The target is a flavodoxin domain-containing protein from Mucilaginibacter. Its binding site combines a largely hydrophobic helical face with neighbouring loops that offer both nonpolar side chains and hydrogen-bonding groups.

Target sequence: MKGIIIYKGKYGATAQYAAWLAEALCLPVIDVDQRAPGDLSAYDYVIIGSPVYVGKLLLRDWLHKNASMLQGKKVFLFIVSSAADGDKPRQEAVIKANIPDELARDYSIYFARGRVIVNKLSWTDKLIVKIGAFLEKDPQKKAVMRRGFDGMKRENINSLIKSVLQYSNSEALL

Starting binder sequence: MDVANLKIEEYSDEELREIAKDLLREIIKNITAEAVEKFISFAERLGKAGVDYSGVFDGVLYN

The predicted pose of the binder on its target:
């Protein structure tokens, strides 16, 4: 089976996960902000990556526009979001807000922790973080918002890698 | 929508977070004192009602 990794990111966390996936799976990678993925007819499965930005997937519009091209292919979607630490209802809320139910039913969806490097944030995002830290009452969470954090771990994508390998090897073995 | 007169008890926590995200998106689109004041005022009402800000600042923190 042939696969491809397609992603959209903002500050590098999604790009890093895409690079780790490409290394582990020996797959090509496309950043949709750098080039169009072209004709996907050569691929049996697609791994799609996007962060959430204020509740919306950055890749949401691309996904909706290209849904027909993805039809008949196995789709693995990884979402970089704070919902990676949340319970099922929080993850379901992200999915429901971003992906039509009929597509979400067929996708294999995975959440991964990201990172915040405060000095690399845009001016607007720095303002938003300052507002959020002001509103946050928990001193520990407030300090994390002001300091940043790095939740990125290679292990965060292990279950996704396992699922892709099980799918990509299924016709060769079964 | 008239967020200042919104009755918080008529909405689920998740619906209230979606409204907060809409107000935050207005700030991102065009930073004005009015947009910032509207967001902070609404978010403080959520905090007083025990509604956390889960996911509202997502992507600024996890991109």
């Amino acid at each position: 089976m042939k696969g491809i990794i397609i992603y959209k990111g903002k500050y590098g966390a999604t790009a890093q996960y895409a690079a780790w996936l490409a290394e582990a799976l020996c797959l090509p990678v496309i950043d949709v902000d750098q080039r169009a993925p072209g004709d996907l007819s050569a691929y049996d499965y697609v791994i799609i990556g996007s962060p959430v930005y204020v509740g919306k997937l950055l890749l949401r519009d691309w996904l909706h526009k290209n849904a027909s091209m993805l039809q008949g292919k196995k789709v693995f979607l990884f979402i970089v979001s704070s919902a990676a630490d949340g319970d099922k209802p929080r993850q379901e809320a992200v999915i429901k807000a971003n992906i039509p139910d009929e597509l979400a039913r067929d996708y294999s969806i995975y959440f991964a922790r990201g990172r915040v490097i405060v000095n690399k944030l845009s001016w607007t995002d720095k303002l938003i973080v300052k507002i959020g830290a002001f509103l946050e009452k928990d001193p520990q969470k407030k300090a994390v918002m002001r300091r940043g954090f790095d939740g990125m771990k290679r292990e965060n994508i292990n279950s996704l890698i396992k699922s892709v390998l099980q799918y990509s090897n299924s016709e060769a073995l079964l | 929508m008239d967020v200042a007169n919104l009755k918080i008890e008529e909405y689920s926590d998740e619906e209230l977070r979606e409204i907060a995200k809409d107000l935050l998106r207005e700030i991102i689109k065009n930073i004005t004192a009015e947009a910032v004041e509207k967001f902070i005022s609404f978010a403080e009402r959520l905090g007083k009602a025990g509604v956390d800000y889960s996911g509202v600042f997502d992507g600024v923190l996890y991109n």

The 63-residue minibinder meets this site with two helices and a C-terminal loop. Helix 1 lies against target Y53, V54 and I128, helix 2 faces target I131 and L135, and the loop runs past target S81 and S82. All structures and changes in binding described here are predictions, not measurements. Each trial modifies the incumbent, the best design so far, and is compared with it.

## Trial 1: I27→V

Binder I27, in helix 1, has no steady contact with the target. Shortening it to valine is predicted to be advantageous, and the variant becomes the incumbent. V27 only grazes target I131, while binder V36 gains contact with I131, binder E44 gains contact with target L135, and some loop contacts lapse. The benefit may come from a resettling of the helices.

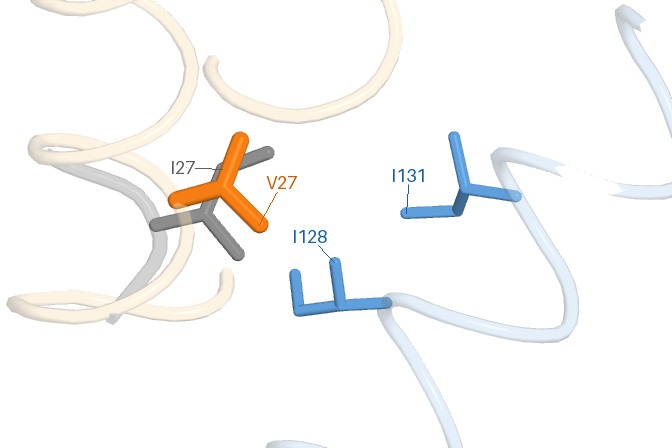
Binder I27→V near target I128 and I131, with the old side chain in gray, the new one in orange and target residues in blue. These views use one predicted model apiece and draw its polar contacts as dashes; some don't hold up in repeat predictions, and the text doesn't count them.

## Trial 2: D58→S/N63→L

In the binder's C-terminal loop, D58 hydrogen-bonds to target S81, S82 and the V54 backbone and forms a salt bridge with R90. Binder N63 bonds to the backbone of target Y11, A13 and T14. The pair is predicted to be severely damaging. No reliable pose emerges; lost polar anchoring is plausible, but neither substitution can be singled out.

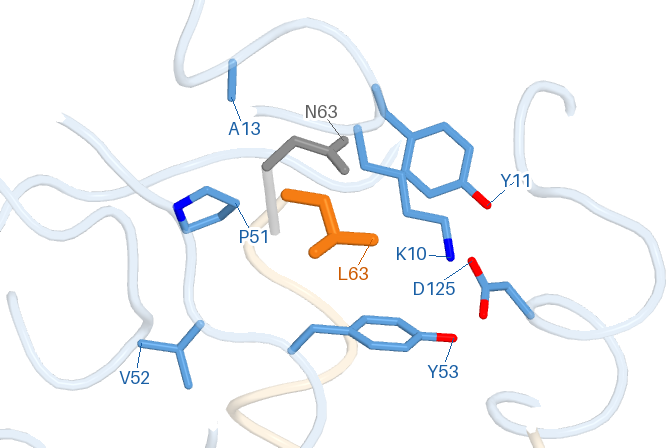
Binder N63→L with target Y11, A13, P51 and nearby residues.

## Trial 3: R25→Y/F57→L

Binder R25, in helix 1, hydrogen-bonds to the target V54 backbone and lies beside K56, while binder loop residue F57 rests on target I128 and G132. Heavy damage is predicted. The binder cannot be placed with confidence, so contacts do not reveal whether the lost arginine, the lost ring or both are responsible.

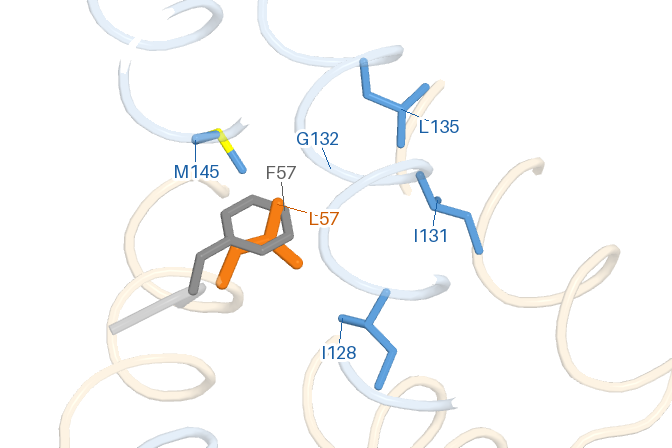
Binder F57→L with target I128, I131, G132, L135 and M145.

## Trial 4: G59→W/N63→Q

Binder loop residue G59 skims target V52 and Y53, and N63 contacts target Y11, A13, T14 and P51. Together the substitutions are predicted to be strongly damaging. W59 spreads over target V52, Y53, V54 and I128, and Q63 keeps the backbone bond to A13. However, binder D58 loses its backbone bond to V54, and binder V60 leaves Y53 and D125. The bulky indole may displace its neighbours, although its effect is not isolated.

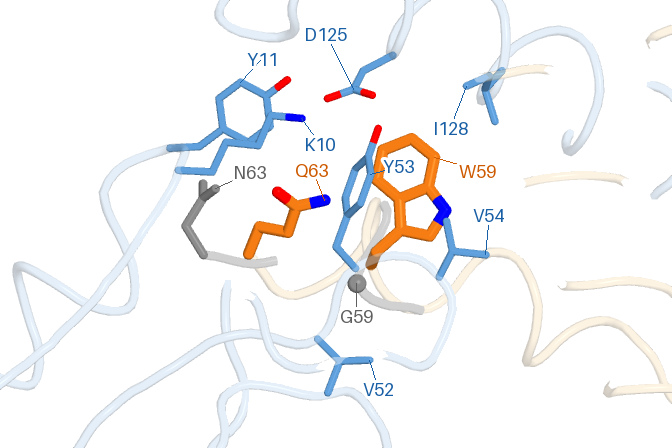
Binder G59→W/N63→Q with target Y11, V52, Y53, V54 and I128.

## Trial 5: Y62→I

Binder loop residue Y62 lies against target S81, S82, G114 and F149. Isoleucine here is predicted to be damaging. It touches only target V80, suggesting that a shorter, β-branched side chain fits this arrangement of the loop poorly.

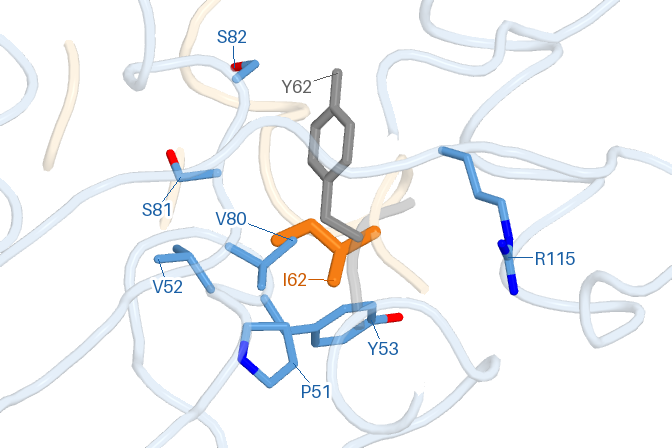
Binder Y62→I with target V80, S81, S82 and nearby residues.

## Trial 6: L24→F

From helix 1, binder L24 bridges target V54 and I128. The change to phenylalanine is predicted to be highly damaging, and no dependable pose results. Both residues are hydrophobic, so the likely difficulty is shape: a rigid ring may not fit the space that leucine fills.

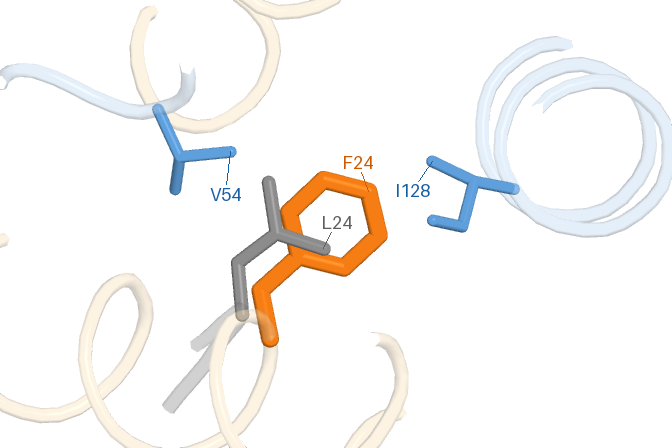
Binder L24→F with target V54 and I128.

## Trial 7: R25→Q/I28→G

Both positions lie in binder helix 1, where R25 engages target V54 and K56, and I28 contacts target Y53, T124 and I128. The prediction is severe damage, with the binder's placement left uncertain. Glycine removes a hydrophobic side chain and tends to weaken helices, but the loss of arginine could also contribute.

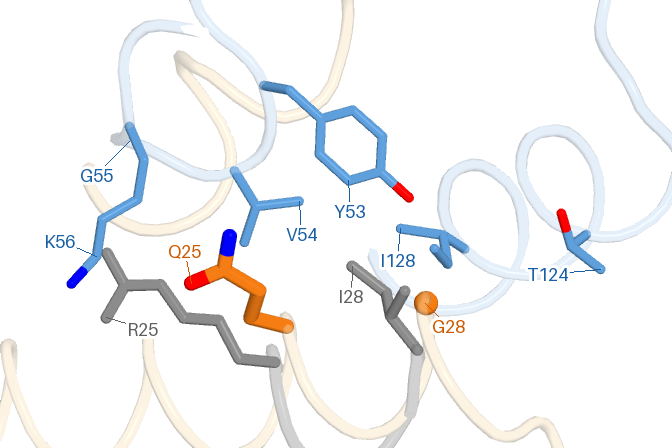
Binder R25→Q/I28→G with target Y53, V54, K56, T124 and I128.

## Trial 8: V36→I/G55→D

Binder V36, in helix 2, touches target I131, and binder loop residue G55 just reaches target R90. This combination is predicted to be advantageous, and both substitutions are carried forward. I36 stays on I131 and D55 only brushes R90, while binder N63 loses its backbone bond to target A13. Added hydrophobic bulk and a negative charge near arginine are both plausible benefits, which this trial cannot separate.

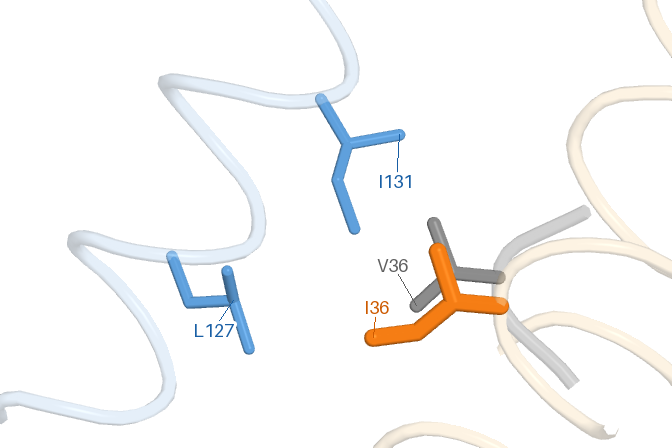
Binder V36→I with target L127 and I131.

## Trial 9: I36→N

The newly installed binder I36 sits against target I131. Replacing it with asparagine is predicted to be strongly damaging. N36 makes only faint contact with target L127 and I131. A polar amide probably suits this nonpolar patch much less well than valine or isoleucine, because those target side chains cannot satisfy its hydrogen bonds.

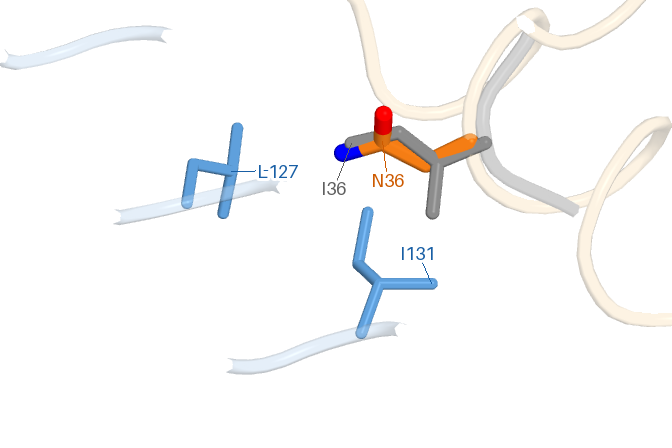
Binder I36→N with target L127 and I131.

## Trial 10: K21→M/I31→P

Binder K21, in helix 1, contacts target V54 and G55, while I31, in the loop between the helices, contacts target W123, T124 and L127. An advantage is predicted, and both substitutions enter the incumbent. M21 keeps the same partners, P31 retains only W123, and binder I28 loses T124, so contacts alone do not explain the gain. Methionine may suit the nonpolar V54 better than lysine does, or proline may stiffen the turn.

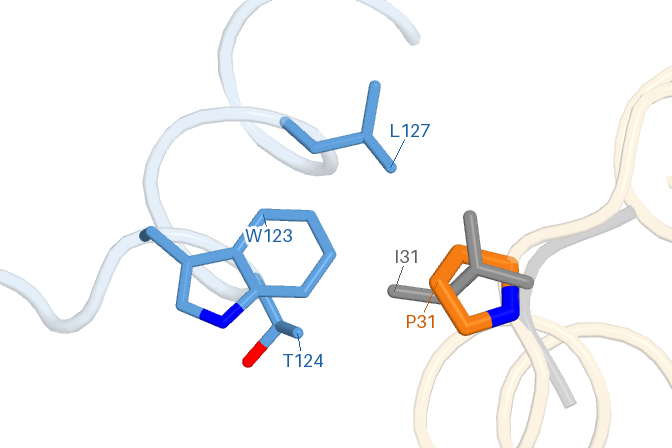
Binder I31→P with target W123, T124 and L127.

## Trial 11: E44→Q

Binder E44, in helix 2, rests against target L135. Glutamine is predicted to be tolerated, leaving the incumbent unchanged. Q44 preserves the contact, which suggests that the negative charge matters little here.

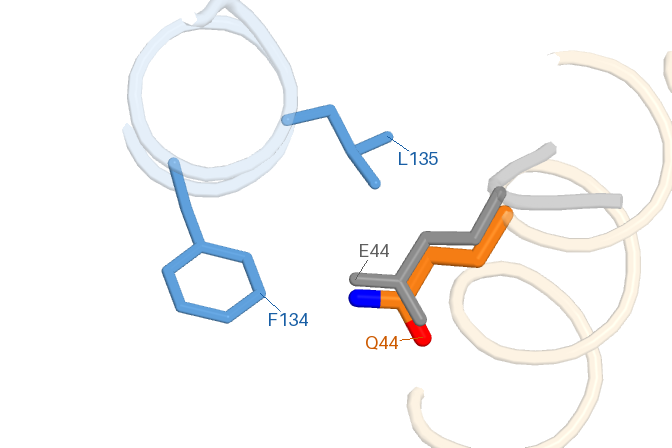
Binder E44→Q with target F134 and L135.

## Trial 12: E44→M/Y62→L

Binder E44 contacts target L135, while Y62 now only skims target S82, V116, M145 and F149. The pair is predicted to be tolerated, without a gain, and is not retained. M44 lightly touches L135, and L62 grazes S82, V116 and F149. The contrast with Y62→I may reflect leucine's different branching, or the looser engagement of position 62 in this incumbent.

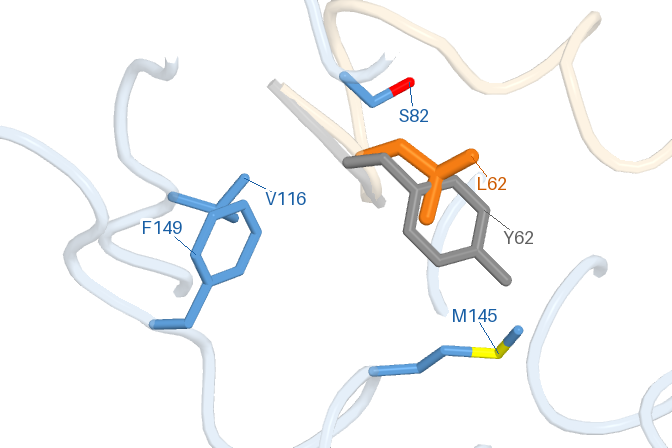
Binder Y62→L with target S82, V116, M145 and F149.

## Trial 13: D58→M/N63→E

Binder D58 hydrogen-bonds to target V54, S81 and S82, and the N63 backbone now bonds to target R113 and G114. Changing both is predicted to be severely damaging. M58 moves to target V144 and M145, E63 moves to P51, and binder I36, F39 and A43 lose their contacts with target I131 or L135. Removing the loop's polar anchors appears to shift the whole binder, and a new salt bridge from binder D52 to target K141 does not compensate.

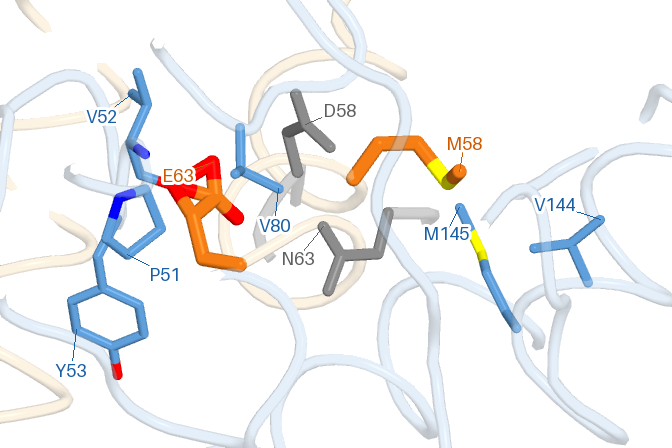
Binder D58→M/N63→E with target P51, V144 and M145, the old binder overlaid on the new pose.

## Trial 14: K7→P

Binder K7 lies in the N-terminal loop and has no steady target contact. Proline is predicted to be tolerated, and the incumbent stands. P7 likewise stays clear of the target, which probably accounts for the neutral result.

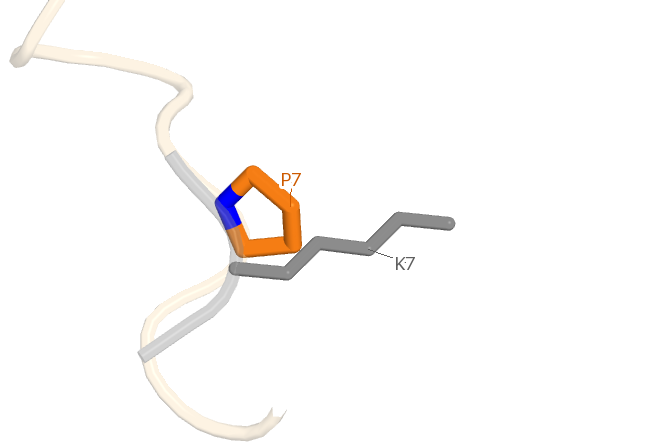
Binder K7→P, with no target residue close enough to be drawn.

## Trial 15: I28→K/E44→R

Binder I28 contacts target Y53 and I128 from helix 1, and E44 contacts target L135 from helix 2. The two basic residues together are predicted to be highly damaging. K28 forms hydrogen bonds with target Y53, S122 and T124 and a salt bridge with D125, but also approaches the like charge of target K10. R44 shifts to target F134, and binder A43 loses L135. The new polar bonds may not repay the cost of putting charge at a hydrophobic position, although R44 could share the responsibility.

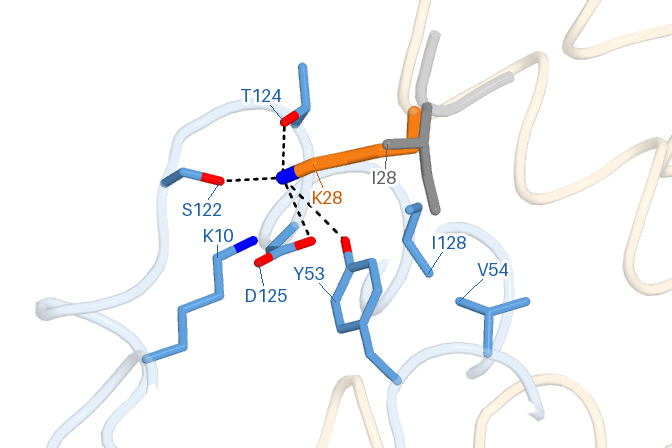
Binder I28→K with target K10, Y53, S122, T124, D125 and I128.

## Trial 16: D58→L

Binder D58 sits against target V52 and hydrogen-bonds to S81, S82 and the V54 backbone. Leucine, similar in size but nonpolar, is predicted to be strongly damaging. L58 relocates to target M145, and binder I36, F39 and A43 again lose their contacts with I131 or L135. This single substitution implicates position 58 directly, and suggests that the aspartate's hydrogen bonds help orient the entire binder.

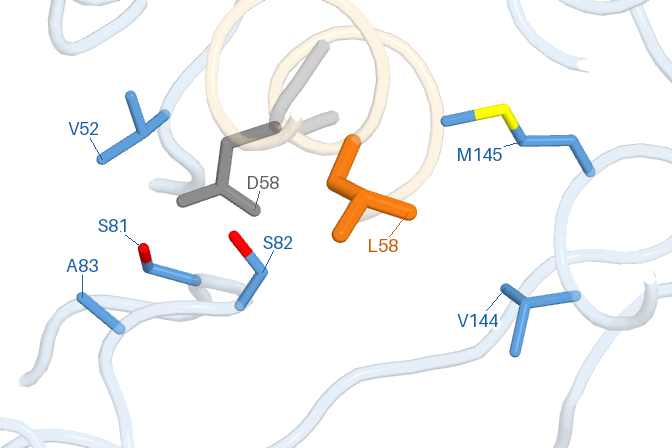
Binder D58→L with target V52, S81, S82 and M145.

## The resulting design

The best design carries K21→M/I27→V/I31→P/V36→I/G55→D. It is predicted to bind far better than the starting design, and its interface is modelled with confidence.

Final binder sequence: MDVANLKIEEYSDEELREIAMDLLREVIKNPTAEAIEKFISFAERLGKAGVDYSDVFDGVLYN

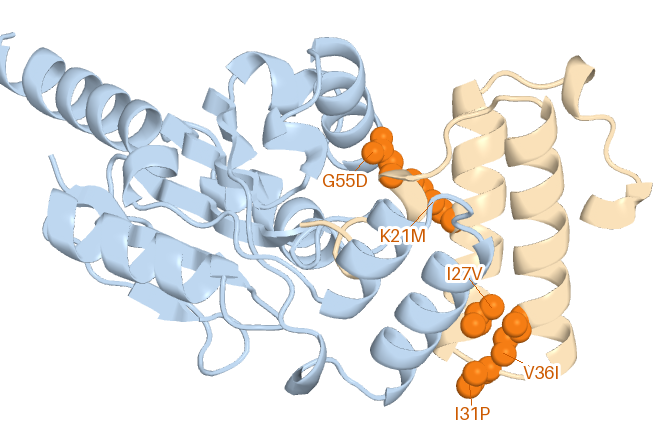
The final complex, with the target in pale blue, the binder in pale orange and side chains that differ from the start as orange spheres.

The predictions favor a polar anchor beside closely fitted hydrophobic contacts. The anchor is binder D58, bonded to target S81, S82 and the V54 backbone. Nearby, binder D55 forms a salt bridge with target R90 in the final model, though its separate benefit is untested.

On the binder helices, the favored residues are aliphatic: L24 against target V54 and I128, I28 against Y53 and I128, and I36 against L127 and I131. Binder F39, I40, A43, F57, V60 and L61 extend this nonpolar surface, and R25 bonds to the target V54 backbone. Valine is preferred to isoleucine at binder position 27, and M21 and P31 are favored as a pair. Positions 7 and 44 offer some latitude.

The predictions disfavor a nonpolar residue at binder position 58, a polar one at 36, phenylalanine at 24 and isoleucine at 62. Glycine or lysine at 28, tryptophan at 59, and replacement of R25, F57 or N63 are also suspect, although each is tested only in a pair. Extra contacts are no assurance of better predicted binding when they disturb the anchor or the hydrophobic fit.